# Shaping a minibinder against an archaeal ACT domain protein

A phenylalanine on a beta strand marks this site on the target, an ACT domain-containing protein from Archaea. The binder is an 82-residue miniprotein. All structures and binding effects here are computed and would need experiments to confirm them.

Target: MMEIVSVFIQNMPGRLSQIMRELERFAIHGFSISDAGDFGIVQLCVEEPRAAMERLKQHDLIAHLTPALGIGKGDMNTVIEAFEEAGINIDEAIYAAIIDGEPMAVLKVSDTEHALDVLESTGITYR

Starting binder: SSKLKLLEEDPDGRRKFRYEDDDDDDDDEIELVIERDPKSGNYDLDAYRNGEHIAHPRIPPIKSDERLIRFAEKFVEFVKQQ

Here is the predicted structure of the unmutated complex.
């Protein structure tokens, strides 16, 4: 189980640039933006997520750590089907993350403990 | 149906809300104060957890009260994810 950094931002272009400037010394493997009109949520997959979160908070950004699952690209169809059968929703995804040179999807799910049980029963390697 | 319940509204328009989620056993009391700066016309939002100030987020220039309340509600939902 890995952690990603979730950031609440106002709907404005300069906020993503601010995040990227503050995290320029961190290895960012991927990110996604969910737009909700007046605000958005940026989800970032970074190498040192707690340190990155604290850096953002020091610069008046509202951030927290979110549990997530790293799944290899070749396993995604199997995982999607298993979660559907188990009633687990994938709430958010960073689909284009690169971790140690491997293309991966990083998933935020509705029931983390249940999702782990499902993954362990399938034998799929996850991060 | 907003999870923000109005507790107080002052004569100057300052409003205090409590965030209520019937499905949540969390004992934390989350309250919000929304007021309009009379000089700028912009809104200020301050969030409190158990009486302690926890956030003063930057607010985009929202003109509709419906959108402002939705913004505040979603902000609290984000802050509660720990």
């Amino acid at each position: 189980m890995m952690e990603i950094v979730s950031v609440f931002i106002q709907n404005m272009p300069g906020r993503l640039s601010q995040i990227m400037r503050e995290l320029e010394r961190f290895a960012i493997h991927g990110f996604s933006i969910s737009d909700a009109g007046d605000f958005g949520i940026v989800q970032l997959c970074v190498e040192e997520p707690r340190a990155a979160m604290e850096r953002l908070k020091q610069h008046d950004l509202i951030a927290h750590l979110t549990p997530a699952l790293g799944i290899g690209k070749g396993d995604m169809n199997t995982v999607i089907e298993a979660f559907e059968e188990a009633g687990i929703n994938i709430d958010e995804a960073i689909y284009a993350a690169i971790i140690d040179g491997e293309p991966m999807a990083v998933l935020k799910v509705s029931d983390t403990e249940h999702a782990l049980d499902v993954l362990e029963s399938t034998g799929i390697t996850y991060r | 149906s907003s999870k923000l319940k109005l507790l107080e509204e002052d004569p100057d328009g300052r409003r205090k809300f409590r965030y209520e989620d019937d499905d949540d056993d969390d004992d934390d009391e989350i309250e919000l104060v929304i007021e309009r700066d009379p000089k700028s016309g912009n809104y200020d939002l301050d969030a409190y957890r158990n009486g302690e100030h926890i956030a003063h987020p930057r607010i985009p220039p929202i003109k509709s009260d419906e959108r402002l309340i939705r913004f505040a509600e979603k902000f609290v939902e984000f802050v509660k994810q720990q």

That phenylalanine is the target's F8. The binder's helix lays F71, F75 and F78 against it, while binder R67 forms a salt bridge with target D38. Each design is compared with the reference, the best design so far. Swaps are always in the binder.

## Design 1

Problem: What is the predicted net effect of F71Y on binding?

Solution: A net loss. F71 rests on the target's F8, D38 and F39. Tyrosine adds only a hydroxyl, yet no reliable pose emerges, so the cause is unclear.

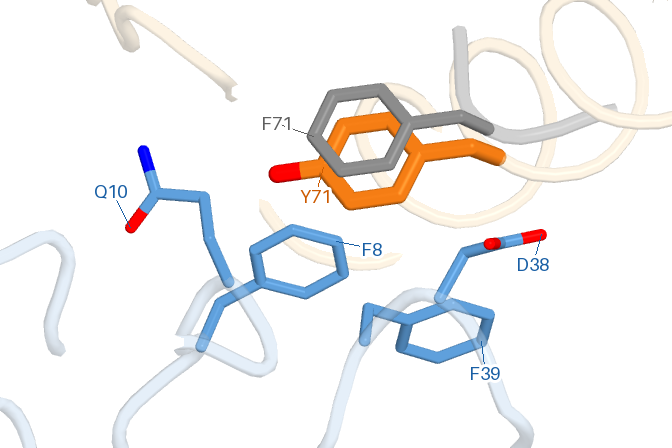
F71Y beside target F8, Q10, D38 and F39, with the old side chain gray, the new one orange and target residues blue. Each close-up shows one of several predicted models, with close polar atoms joined by dashes; a bond that most other predictions lack is treated as absent in the text.

## Design 2

Problem: What is the expected effect of I62V with F78Y?

Solution: Negative. The binder's loop residue I62 touches target D38, and F78 lies among the target's S6, V7, F8, I41, I62, A63 and H64. The variant's placement is uncertain. A hydroxyl may suit that largely nonpolar patch poorly, but either swap could be responsible.

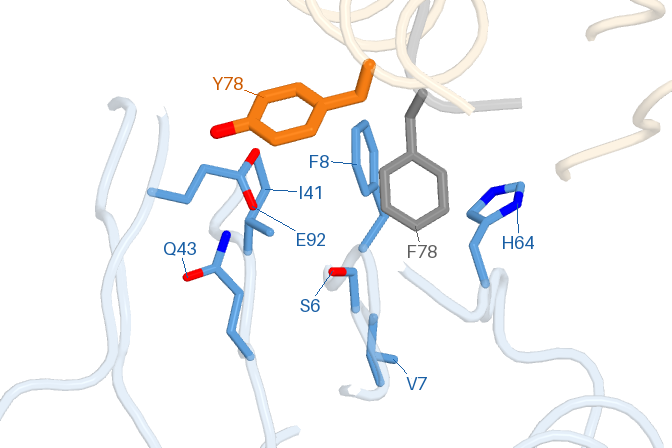
F78Y with nearby target residues including F8, I41 and H64.

## Design 3

Problem: After I59L and I62V, is the binder predicted to attach better?

Solution: No, less well. Binder I59, on a strand, only grazes target Q10, while valine shortens the side chain that meets target D38. Both swaps stay hydrophobic, and without a dependable pose their effects cannot be traced.

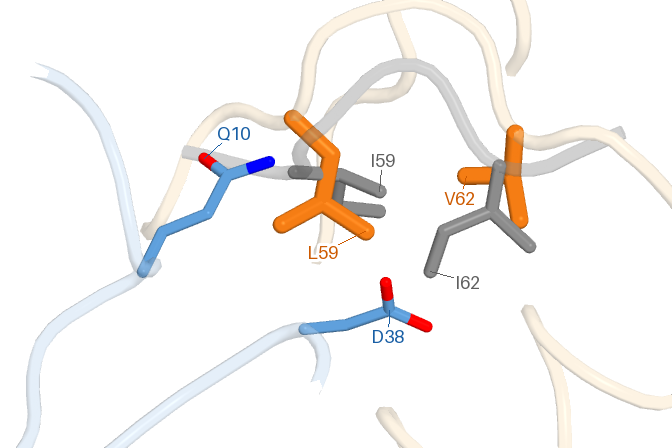
I59L and I62V near target Q10 and D38.

## Design 4

Problem: What net change in binding is computed for P60A?

Solution: A large gain. In its loop, P60 simply leans on target Q10. A60 makes a backbone hydrogen bond to Q10 and touches target M12, probably helped by having the backbone NH that proline lacks.

Binder R58 also loses its proximity to the like-charged target R15. Binder P57 now reaches target I62, while the binder's own I62 leaves D38. This design becomes the reference.

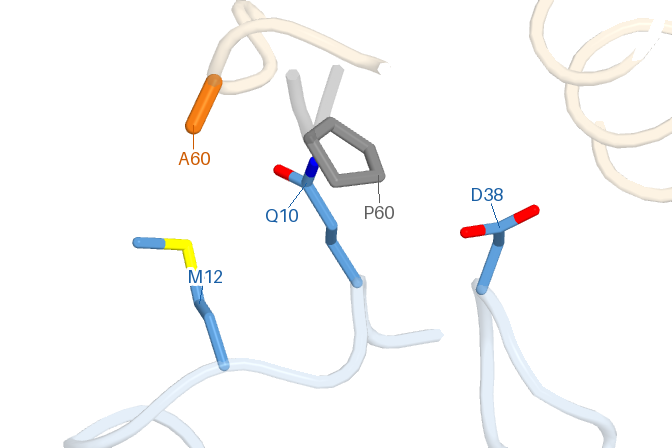
P60A beside target Q10, M12 and D38.

## Design 5

Problem: With A60 in place, what is the modelled effect of F71Y?

Solution: Neutral. Either ring contacts the target's F8, Q10, D38 and F39. The swap that hurt the starting binder is tolerated here, though not kept.

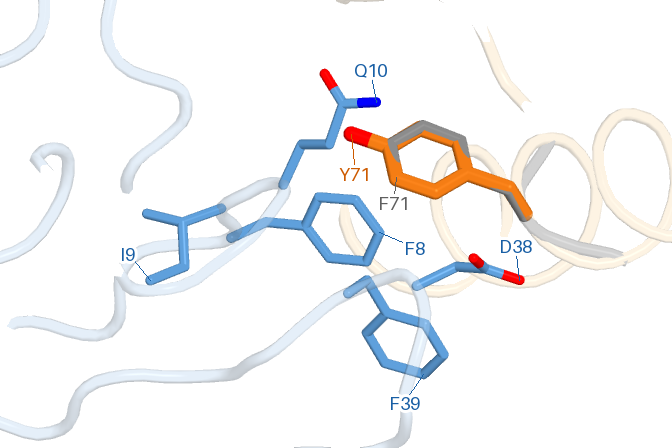
F71Y against target F8, Q10, D38 and F39.

## Design 6

Problem: Do K74R and F78Y give better predicted attachment?

Solution: No, far poorer. Binder K74 lies along target F39, and F78 occupies the patch around target F8 and I41. Both side chains grow, and no convincing pose remains. F78Y is shared with design 2, which makes it a suspect without isolating it.

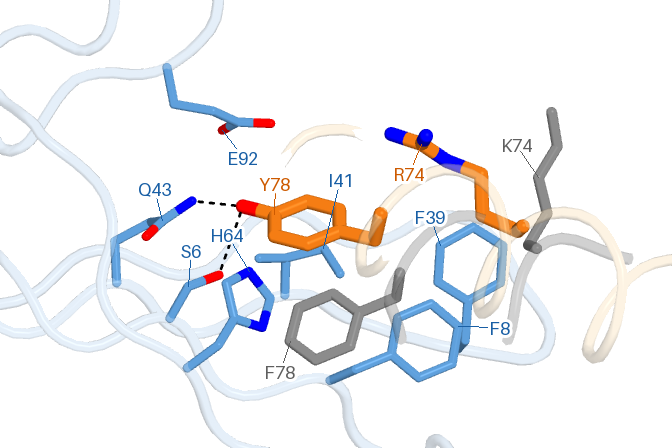
K74R and F78Y near target F8, F39, I41 and H64.

## Design 7

Problem: What is the expected net effect of P57R with R67E?

Solution: A large loss. Binder P57, on a strand, touches target I62, and R67 pairs with target D38. Glutamate would turn that attraction into repulsion, a plausible cause, but the pose is unresolved and R57 may contribute.

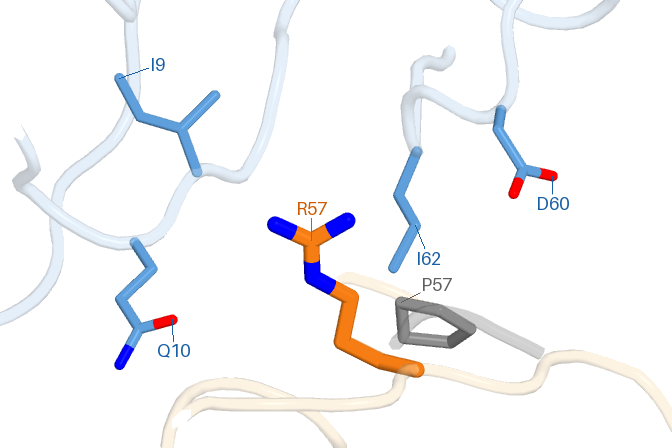
P57R near target I9, Q10, D60 and I62.

## Design 8

Problem: How does P57Q affect computed binding?

Solution: Neutral. Glutamine keeps the contact with target I62 and adds F8. Binder I59 also settles against Q10, and K74 against F8. The added contacts bring no clear benefit, so the reference stands.

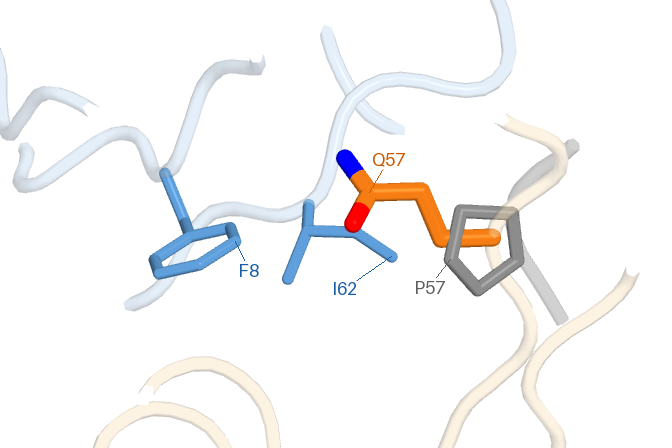
P57Q beside target F8 and I62.

## Design 9

Problem: Is the binder expected to attach better after F75A?

Solution: No, less well. F75 spans the target's F8 and I62, whereas alanine reaches only F8. Binder F78 also loses target A63. Elsewhere, binder K74 meets F8, V79 meets I62, and Q82 hydrogen-bonds to the A63 backbone, apparently without making up for the ring.

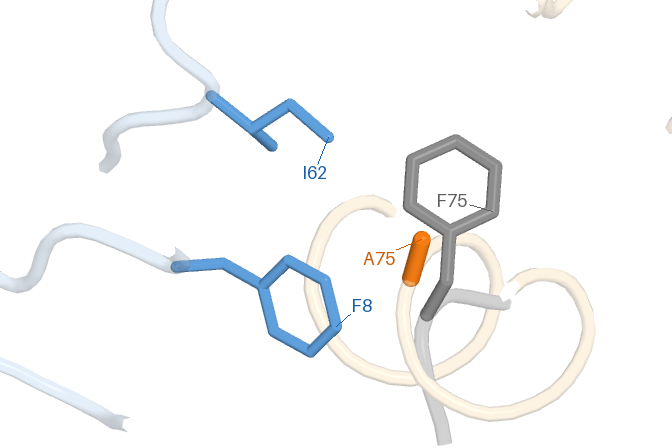
F75A beside target F8 and I62.

## Design 10

Problem: What net effect is predicted when P57Q and F71Y come together?

Solution: A net gain, although each alone was neutral on this reference. Q57 still touches target I62, and Y71 keeps F8, Q10, D38 and F39. Binder I59 gains Q10 and K74 gains F8, but P57Q alone did that too, so the contacts do not explain the improvement. Both swaps join A60 in the new reference.

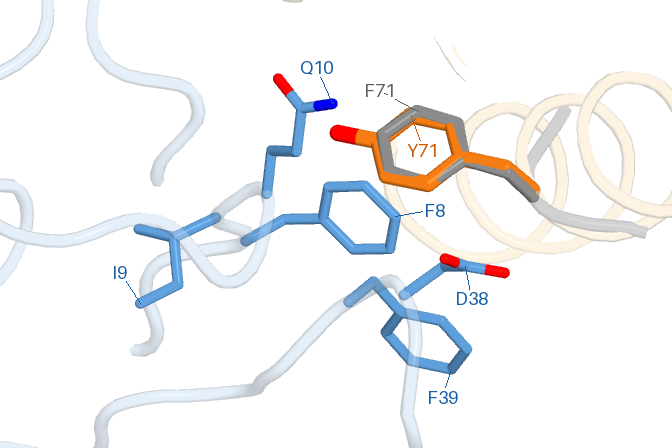
F71Y among target F8, I9, Q10, D38 and F39.

## Design 11

Problem: What verdict describes the modelled effect of D12N with H56K?

Solution: Neutral. Binder position 12, in a loop, has no lasting target contact, and strand position 56 only brushes target I62 with either residue. These changes in charge probably lie too far out to matter, and neither is kept.

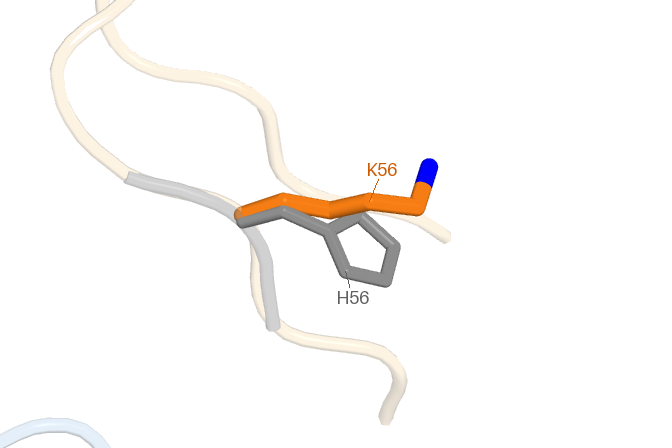
H56K, with no target residue close enough to be drawn.

## Design 12

Problem: Does F78L improve predicted attachment?

Solution: No, it is much weaker. F78 bridges the target's S6 to F8 stretch, I41, and I62 to H64. Leucine is also hydrophobic, yet yields no trustworthy pose, suggesting that this patch needs the breadth of a flat ring.

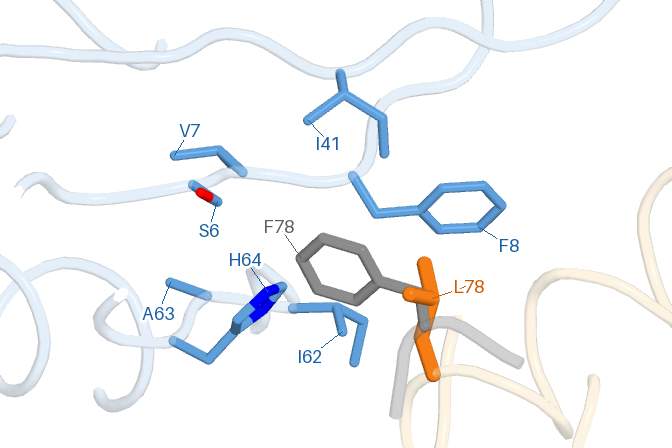
F78L among target residues including F8, I41, I62 and H64.

## Design 13

Problem: What is the computed net effect of K16R with F75A?

Solution: A net loss. Neither residue at binder strand position 16 holds a contact with the target. A75 again loses target I62, the likelier cause, even though binder V79 reaches I62 and Y71 hydrogen-bonds to the Q10 backbone.

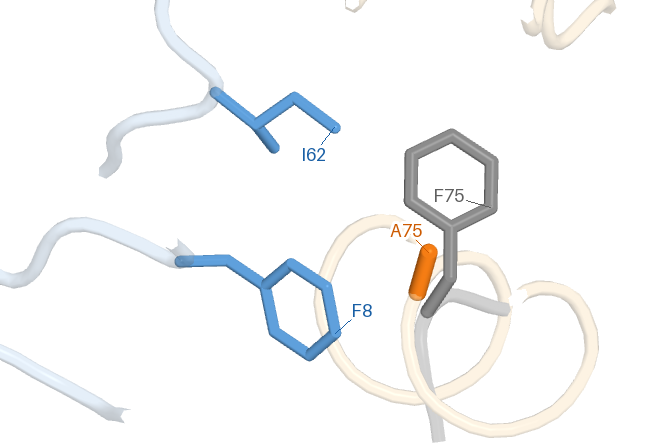
F75A next to target F8 and I62.

## Design 14

Problem: Briefly, what is the expected effect of Y71R with F78L?

Solution: Strongly negative. The binder gives up both rings, one by target F39 and one by I41, and cannot be placed with confidence. F78L alone already does great harm, so this says little about arginine at 71.

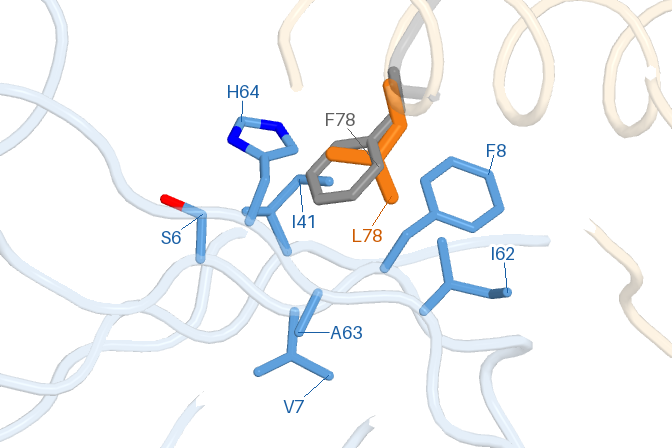
F78L, laid onto the earlier design's pose, near target F8, I41, I62 and H64.

## Design 15

Problem: With F75A alone on this reference, is attachment predicted to improve?

Solution: No, it weakens. The contacts shift as in design 13, with A75 keeping target F8 but losing I62. F75A is thus enough to cause a loss without K16R, probably by leaving nonpolar surface less well covered.

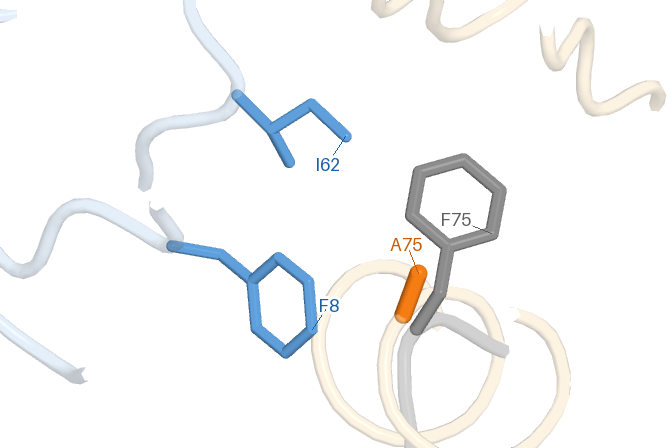
F75A with target F8 and I62.

## Design 16

Problem: What net change in binding is modelled for A60P?

Solution: A large loss. Proline gives up the backbone hydrogen bond to target Q10 and only skims Q10 and M12, although binder Q57 gains F8. This mirrors design 4 and supports the case for a free backbone NH here.

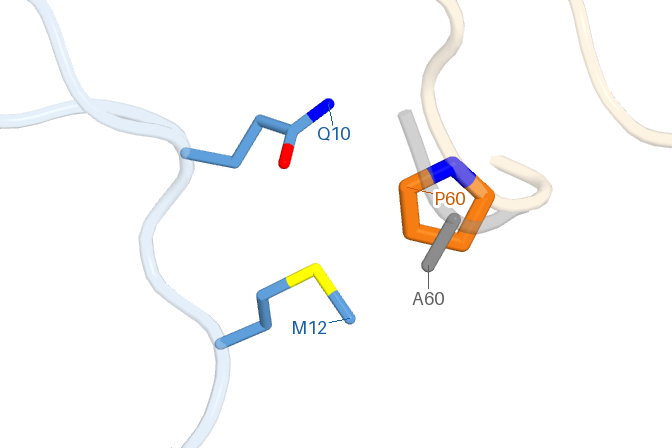
A60P beside target Q10 and M12.

## What this target wants

The best overall is design 10, carrying P57Q, P60A and F71Y. Its interface is modelled with confidence, and its predicted binding is far better than the starting binder's.

Final binder: SSKLKLLEEDPDGRRKFRYEDDDDDDDDEIELVIERDPKSGNYDLDAYRNGEHIAHQRIAPIKSDERLIRYAEKFVEFVKQQ

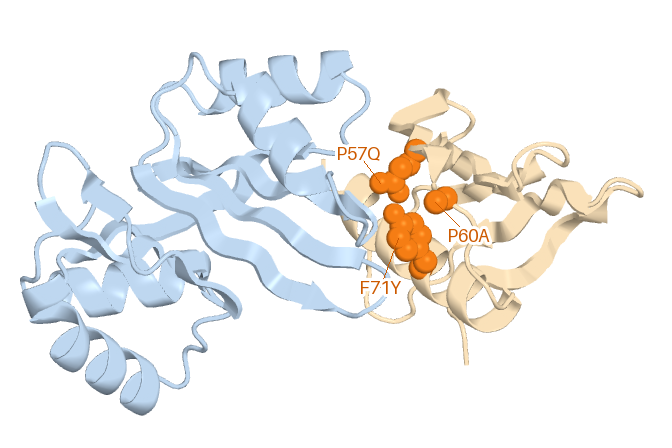
The final complex, with the target pale blue, the binder pale orange and side chains that differ from the start as orange spheres.

The predictions favor aromatic rings along the binder's helix, gathered around target F8. Phenylalanine suits 78, between target I41 and H64, and 75, where it reaches target I62. At 71, tyrosine is favored when paired with Q57, on top of A60.

At binder position 60 they favor alanine, whose backbone can bond to target Q10 while it touches M12. A positive residue at 67 facing target D38 appears useful, though it is never swapped alone. The binder's I59, K74 and Q81 complete the rim against target Q10, F39 and H64, respectively.

The predictions argue against proline at 60, alanine at 75 and leucine at 78. Tyrosine at 78, glutamate at 67 and valine at 62 also warrant caution, though each appears only alongside another swap.